# Side-chain changes at the interface of a nanobody and an ArsR family regulator

The starting design is a nanobody (VHH) modelled against a largely helical patch of an ArsR family transcriptional regulator from Acetobacteraceae. All structures and outcomes here come from structure prediction rather than measurement, so real binding may differ.

Target sequence: MKTHITEERRWRILSFLADASGRSLNEDVLLLCFRELGFPTDVVELRHDLDHLERHGCVKLIDYRLEMGRHLFVVRLTAGGLQTWRCERPVSGVAGRKPL

Starting nanobody: QVQLQESGGGLVQAGGSLRLSCAASGRTSDIKTTGWFRQAPGKEREFVTAIFLKVGITNYADSVKGRFTISRDNAKNTAYLQMNSLKPEDTAVYYCAGRKDVLSRDSGDYDYWGQGTQVTVSS

Backbone model:
Amino acid sequence: MKTHITEERRWRILSFLADASGRSLNEDVLLLCFRELGFPTDVVELRHDLDHLERHGCVKLIDYRLEMGRHLFVVRLTAGGLQTWRCERPVSGVAGRKPL
Amino acid sequence: QVQLQESGGGLVQAGGSLRLSCAASGRTSDIKTTGWFRQAPGKEREFVTAIFLKVGITNYADSVKGRFTISRDNAKNTAYLQMNSLKPEDTAVYYCAGRKDVLSRDSGDYDYWGQGTQVTVSS
């Protein structure tokens, strides 16, 4: 049950990215998406999921260092992540979407 | 129960502009995303644009990118489609659609549909 929830949450991250223009979103925007849909998660949980997804080639985490010590943390969907979202490329710890 | 009503369609010359509105009534809190789709005679319904209402994430079909802008006024439960630089190939019935989830380009993912408004672009 816990493993299933984590796998679904990670798949949902890919879904948010796949549906957004440019297939990238800031970390804060991902947290807002989860909150709006009633799937609360915190930054620690999200970062663990994003690190997992990046290690498996599904996303790329980009730290845009800006002026005055500011950071823009962007998550970008890769071609591999798109394939995983479509259930074409199995990735450990990410739910497969069943065909309807 | 949610109802969606489009308005603002009409006849316009190529190069012109129109602004469509999609007013939601009923249980409007059920709607997380508003999308616009269009269907020309003899063609399949195609995705135009969508917005995840509270977060503001948008997506646009390539054919309208740079010319069309989706926006919303959450206080009025209304989404807008500003259509600029209109072309004859934009002629279609435009449908507003509502979804209980994040945005999607797939019309089959949308839960609520308006009746459509005709947009005709003359050359």

Numbering is sequential along each chain, without an antibody scheme. The binder's CDR2 lies across the target's A20, L25, V29, L32, C33, E36 and L37 and makes hydrogen bonds to D19 and S21. CDR3 reaches the target's R12, F16, D19 and L37, while K32 in CDR1 forms a salt bridge with target E36.

Each mutant is built on the best design so far, the incumbent, and compared with it. Changed residues always belong to the binder.

## 1. L103Q

L103 in CDR3 rests against the target's D19. Would polar glutamine suit that acidic neighbor? The modelled interface deteriorates, and the mutant has no reliable placement on the target. Leucine may supply a shape or nonpolar surface that glutamine lacks.

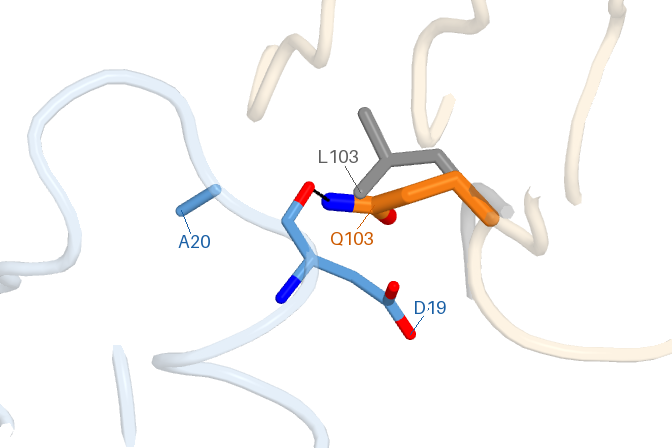
L103Q beside target D19 and A20, with the old side chain gray, the new one orange and target residues blue. These views use one predicted model apiece and draw its polar contacts as dashes; only those that persist from model to model count as bonds in the text.

## 2. S104T and S107P

Neither CDR3 serine makes steady contact with the target. What happens with threonine and proline in their places? The modelled interface improves, and this mutant becomes the incumbent. T104 just grazes target D19, and P107 makes no lasting contact. Both restrict backbone freedom and might steady the loop, but their contributions cannot be separated.

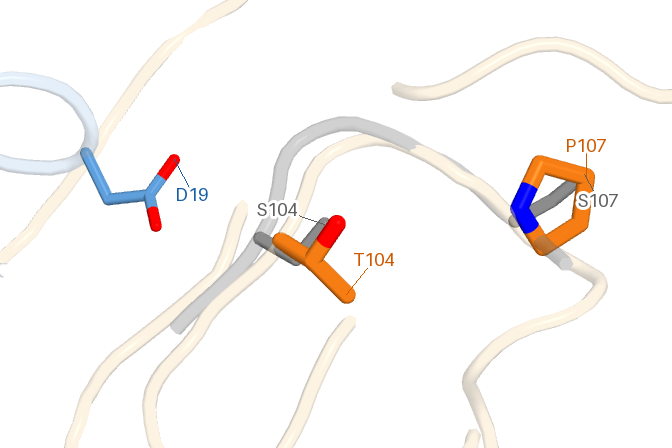
S104T and S107P with target D19.

## 3. F52I

F52 in CDR2 packs against the target's C33, E36 and L37. Can isoleucine do the same job? The change is expected to hurt badly, and the pose becomes uncertain. A short, branched side chain probably cannot cover this helical surface as a flat ring does.

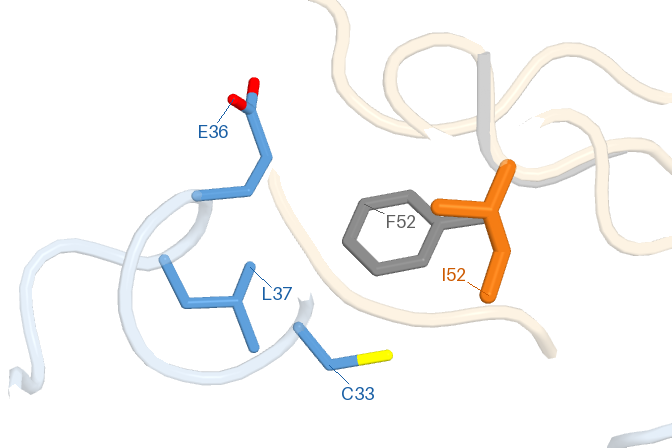
F52I, laid onto the earlier pose, with target C33, E36 and L37.

## 4. V102Y

In the incumbent, V102 of CDR3 touches the target's F16. Is there room for tyrosine? The modelled interface improves greatly, making this the new incumbent. Y102 packs against target F16, D19 and L37 and forms a hydrogen bond with D19. Its ring seems to fill space between the helices that valine leaves open.

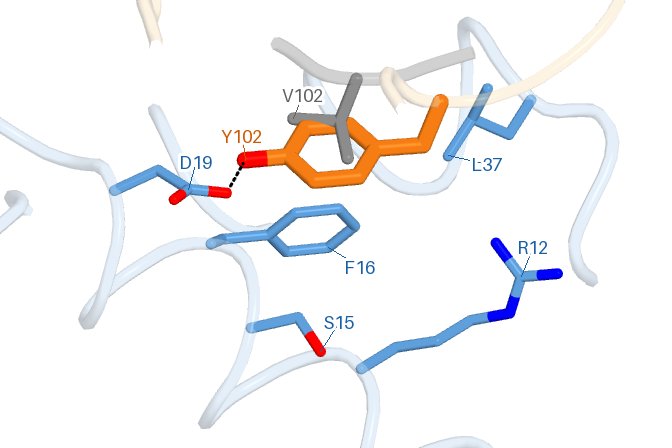
V102Y with target R12, S15, F16, D19 and L37.

## 5. Y102P

Y102 now spans target F16, D19 and L37. How does proline fare there? The modelled interface deteriorates sharply, with no dependable pose. Proline lacks the aromatic ring's reach and may also distort the loop.

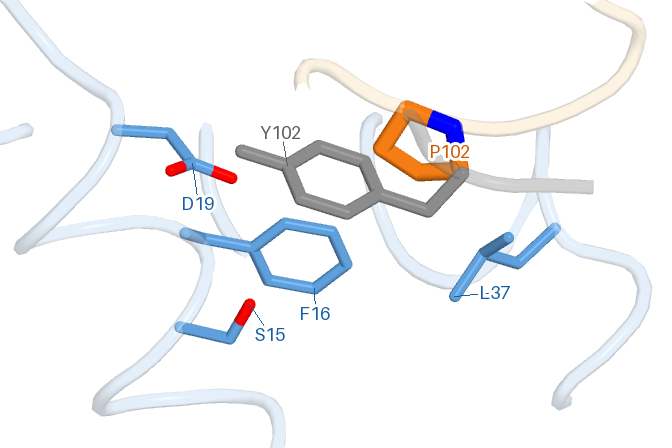
Y102P with target S15, F16, D19 and L37.

## 6. T58I and L103G

T58 in CDR2 and L103 each only brush target D19 in the incumbent. Can they become isoleucine and glycine? The pair is expected to hurt greatly, and the binder's position is left in doubt. This mutant alone cannot show which change is responsible.

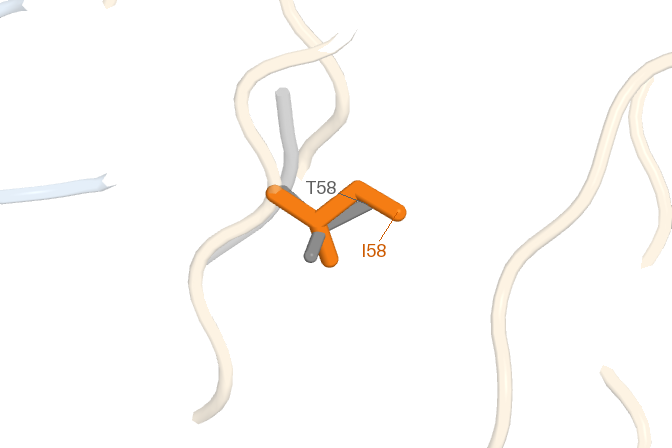
T58I, laid onto the earlier pose, with no target residue close enough to draw.

## 7. F52L

Could leucine, which branches farther from the backbone than isoleucine, take over F52's contacts with target C33, E36 and L37? The modelled interface is far poorer, and no clear pose emerges. Being hydrophobic is apparently not enough here.

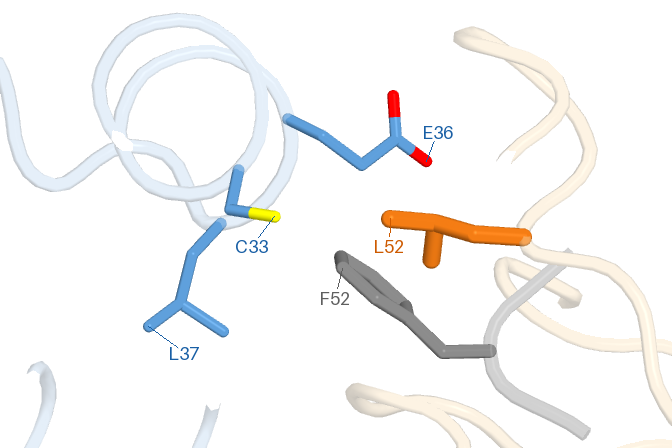
F52L with target C33, E36 and L37.

## 8. Y102F

Besides its packing, Y102 makes a hydrogen bond to target D19. What does removing the hydroxyl do? The modelled interface holds about level, and the incumbent stays. F102 keeps target F16 and D19, trades L37 for C33 and loses the hydrogen bond. The binder's K32 also stops packing against target E36. The ring therefore appears to matter more than the hydroxyl.

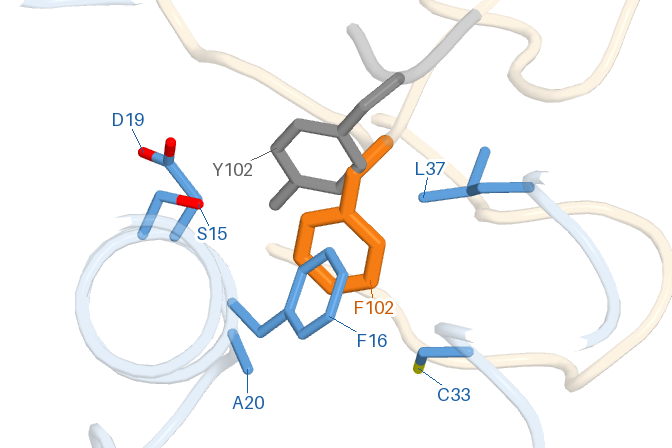
Y102F with target S15, F16, D19, A20, C33 and L37.

## 9. L103A

L103 touches target D19 only lightly. Would a small alanine suffice? The change is expected to hurt severely. A103 still grazes D19, but the binder's K32 loses both its packing and its salt bridge with target E36. That distant loss suggests leucine helps set how the binder sits.

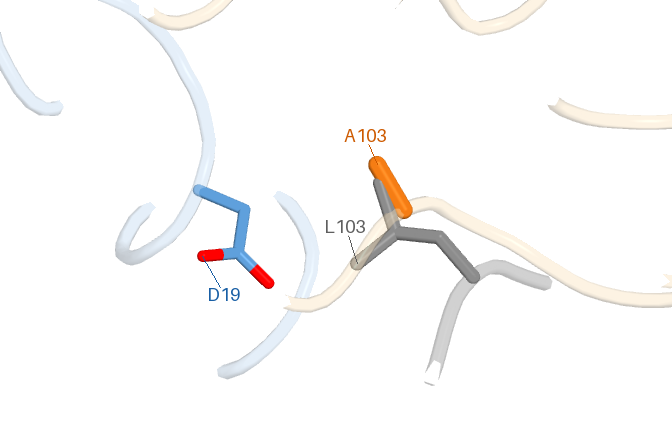
L103A with target D19.

## 10. F52W

Would tryptophan's larger aromatic surface serve where F52 meets target C33, E36 and L37? The modelled interface deteriorates steeply, and the pose is unresolved. The double ring may be too bulky, suggesting that size matters as well as flatness.

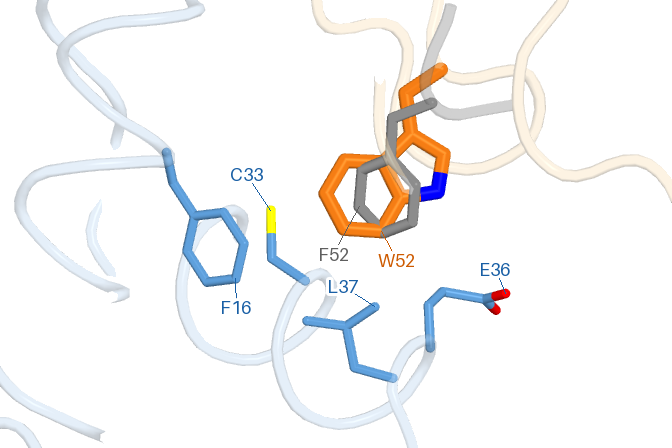
F52W with target F16, C33, E36 and L37.

## 11. L103W

What if tryptophan replaces L103 and its faint contact with target D19? A large deterioration of the modelled interface follows, even though W103 packs against D19 and forms a hydrogen bond with it. These contacts do not explain the result, though the bulk might disturb CDR3.

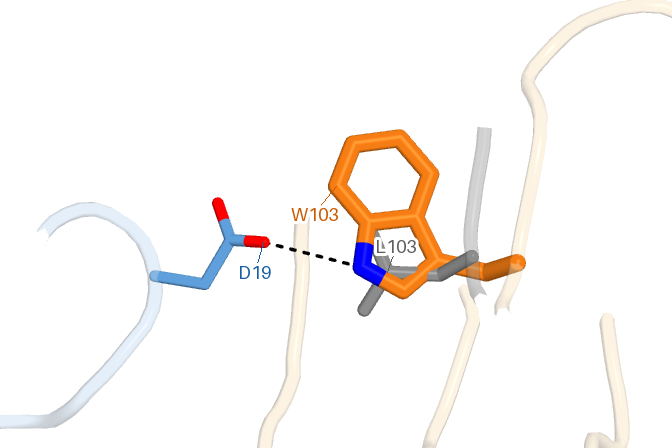
L103W with target D19.

## 12. I57K

I57 in CDR2 packs against target D19 in the incumbent. Could a positive lysine pair with that acid? The change is expected to hurt greatly, and no trustworthy pose remains. In the starting model, I57 lies against target A20, L25 and V29, a nonpolar patch likely to be a poor home for a charge.

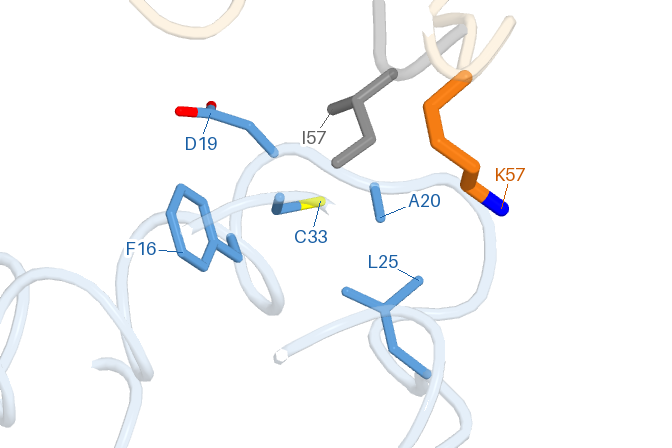
I57K with target F16, D19, A20, L25 and C33.

## 13. L103G

What does glycine do on its own in place of L103, which skims target D19? The modelled interface deteriorates drastically and the placement is uncertain. This change is thus enough to account for the result of mutant 6, leaving the effect of T58I unknown. With smaller, larger and polar replacements all faring worse, leucine's particular shape may support the loop.

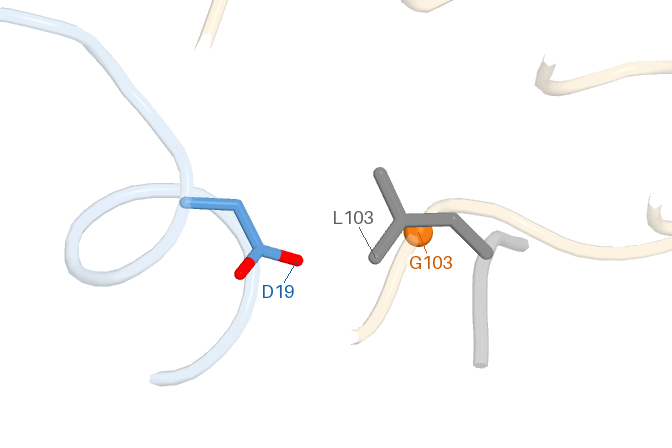
L103G with target D19.

## 14. Y102L

Can leucine stand in for Y102 against target F16, D19 and L37? It is expected to hurt a great deal, and the model settles on no convincing pose. Valine, proline and leucine all trail the aromatic residues, which points to a need for a broad, flat side chain.

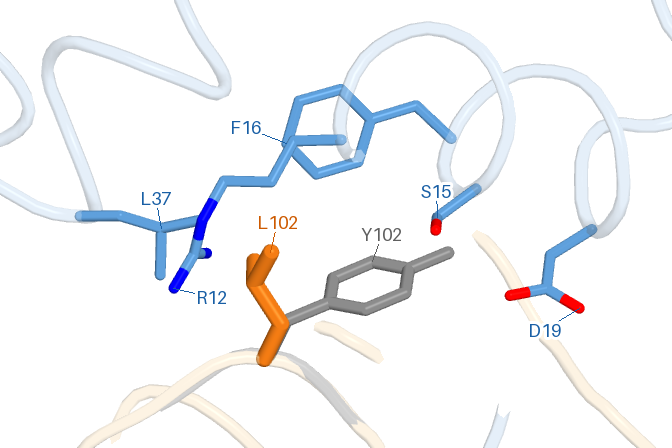
Y102L, laid onto the earlier pose, with target R12, S15, F16, D19 and L37.

## 15. K100A and D101L

In CDR3, K100 has no steady target contact, while D101 forms a salt bridge with target R12. What if both become nonpolar? The modelled interface deteriorates heavily. A100 makes no regular contact either, and L101 gives up the salt bridge for a glancing touch on target L37. The lost charge pair is a plausible cause, but K100A may contribute.

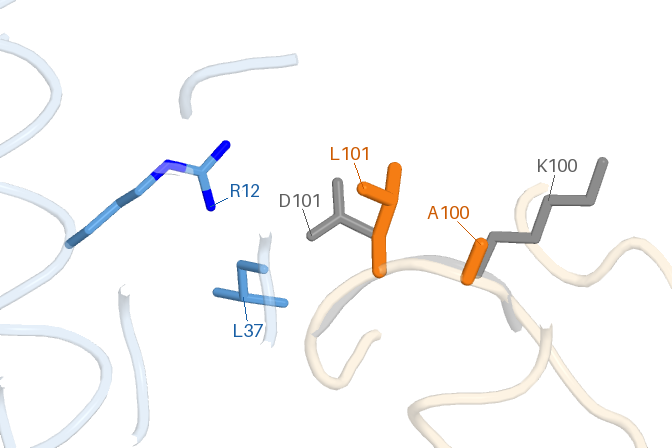
D101L and K100A with target R12 and L37.

## 16. F52M

Might flexible methionine mold itself to target C33, E36 and L37 in place of F52? This change is expected to hurt badly, leaving the pose undetermined. Across the residues tried, phenylalanine seems to offer the best combination of size and flatness.

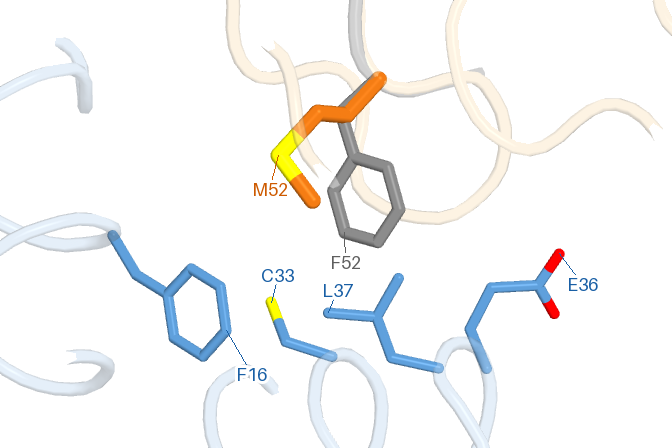
F52M, laid onto the earlier pose, with target F16, C33, E36 and L37.

## 17. D101F

Can phenylalanine replace D101 and its salt bridge to target R12? The modelled interface deteriorates, though less than with mutant 15. F101 packs against target R12, L37 and F39, which apparently does not make up for the lost charge pair.

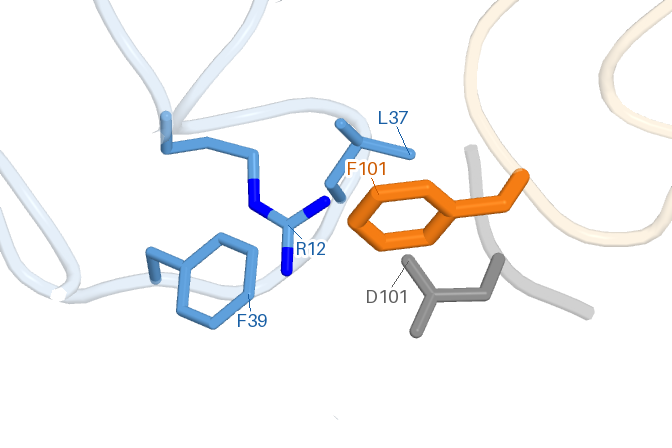
D101F with target R12, L37 and F39.

## 18. I31V

I31 in CDR1 has no steady contact with the target. Does shortening it to valine matter? The change is expected to help, and the mutant becomes the incumbent. V31 makes no steady contact either, so the contacts leave the gain unexplained. An indirect effect on neighboring K32 is possible.

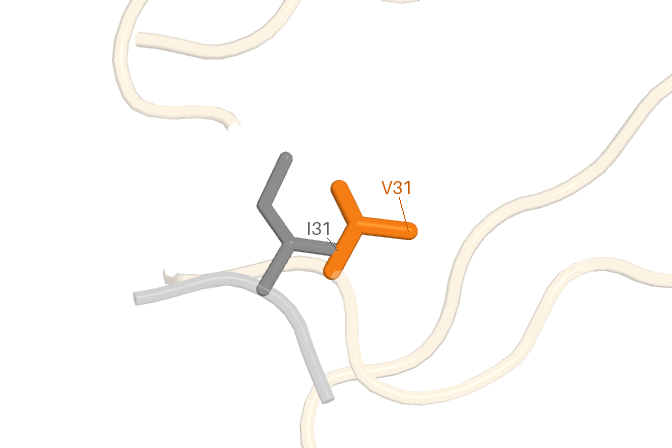
I31V, with no target residue close enough to draw.

## What this target wants

The best design overall carries I31V, V102Y, S104T and S107P. Its interface is predicted with confidence and is greatly improved over the start.

Final nanobody: QVQLQESGGGLVQAGGSLRLSCAASGRTSDVKTTGWFRQAPGKEREFVTAIFLKVGITNYADSVKGRFTISRDNAKNTAYLQMNSLKPEDTAVYYCAGRKDYLTRDPGDYDYWGQGTQVTVSS

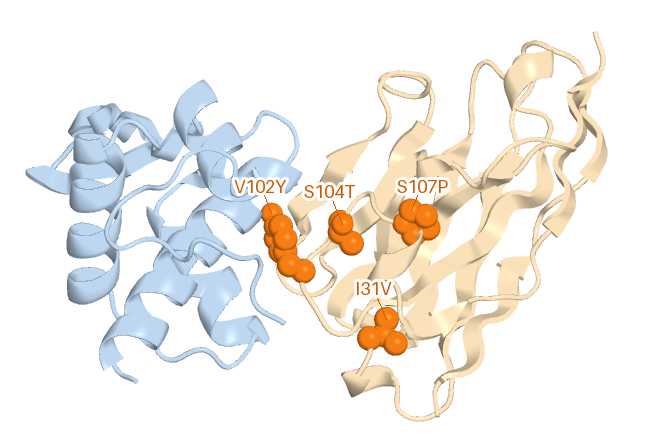
The final complex, with the target pale blue, the binder pale orange and side chains that differ from the start as orange spheres.

The predictions favor two aromatic anchors on the binder. Position 52 calls for phenylalanine against target C33, E36 and L37. Position 102 takes tyrosine or phenylalanine against target F16 and D19, and in the final model Y102 makes its hydrogen bond to the backbone of F16.

Around these anchors, they favor nonpolar I57 on target A20, L25 and V29, acidic D101 opposite target R12, and leucine at 103 despite its modest contact. V31 and the T104–P107 pair are worth keeping, although their benefit is probably indirect.

Other contacts in the final model are not tested individually. The binder's K32 and D109 form salt bridges with target E36 and K98, respectively. Its K54 and V55 pack along the helix bearing target L32, C33 and E36, while T58 and N59 make hydrogen bonds to target S21 and D19.

The predictions argue against aliphatic residues at either anchor, tryptophan or methionine at 52, lysine at 57, a hydrophobic residue at 101, and shrinking, enlarging or adding polarity to L103.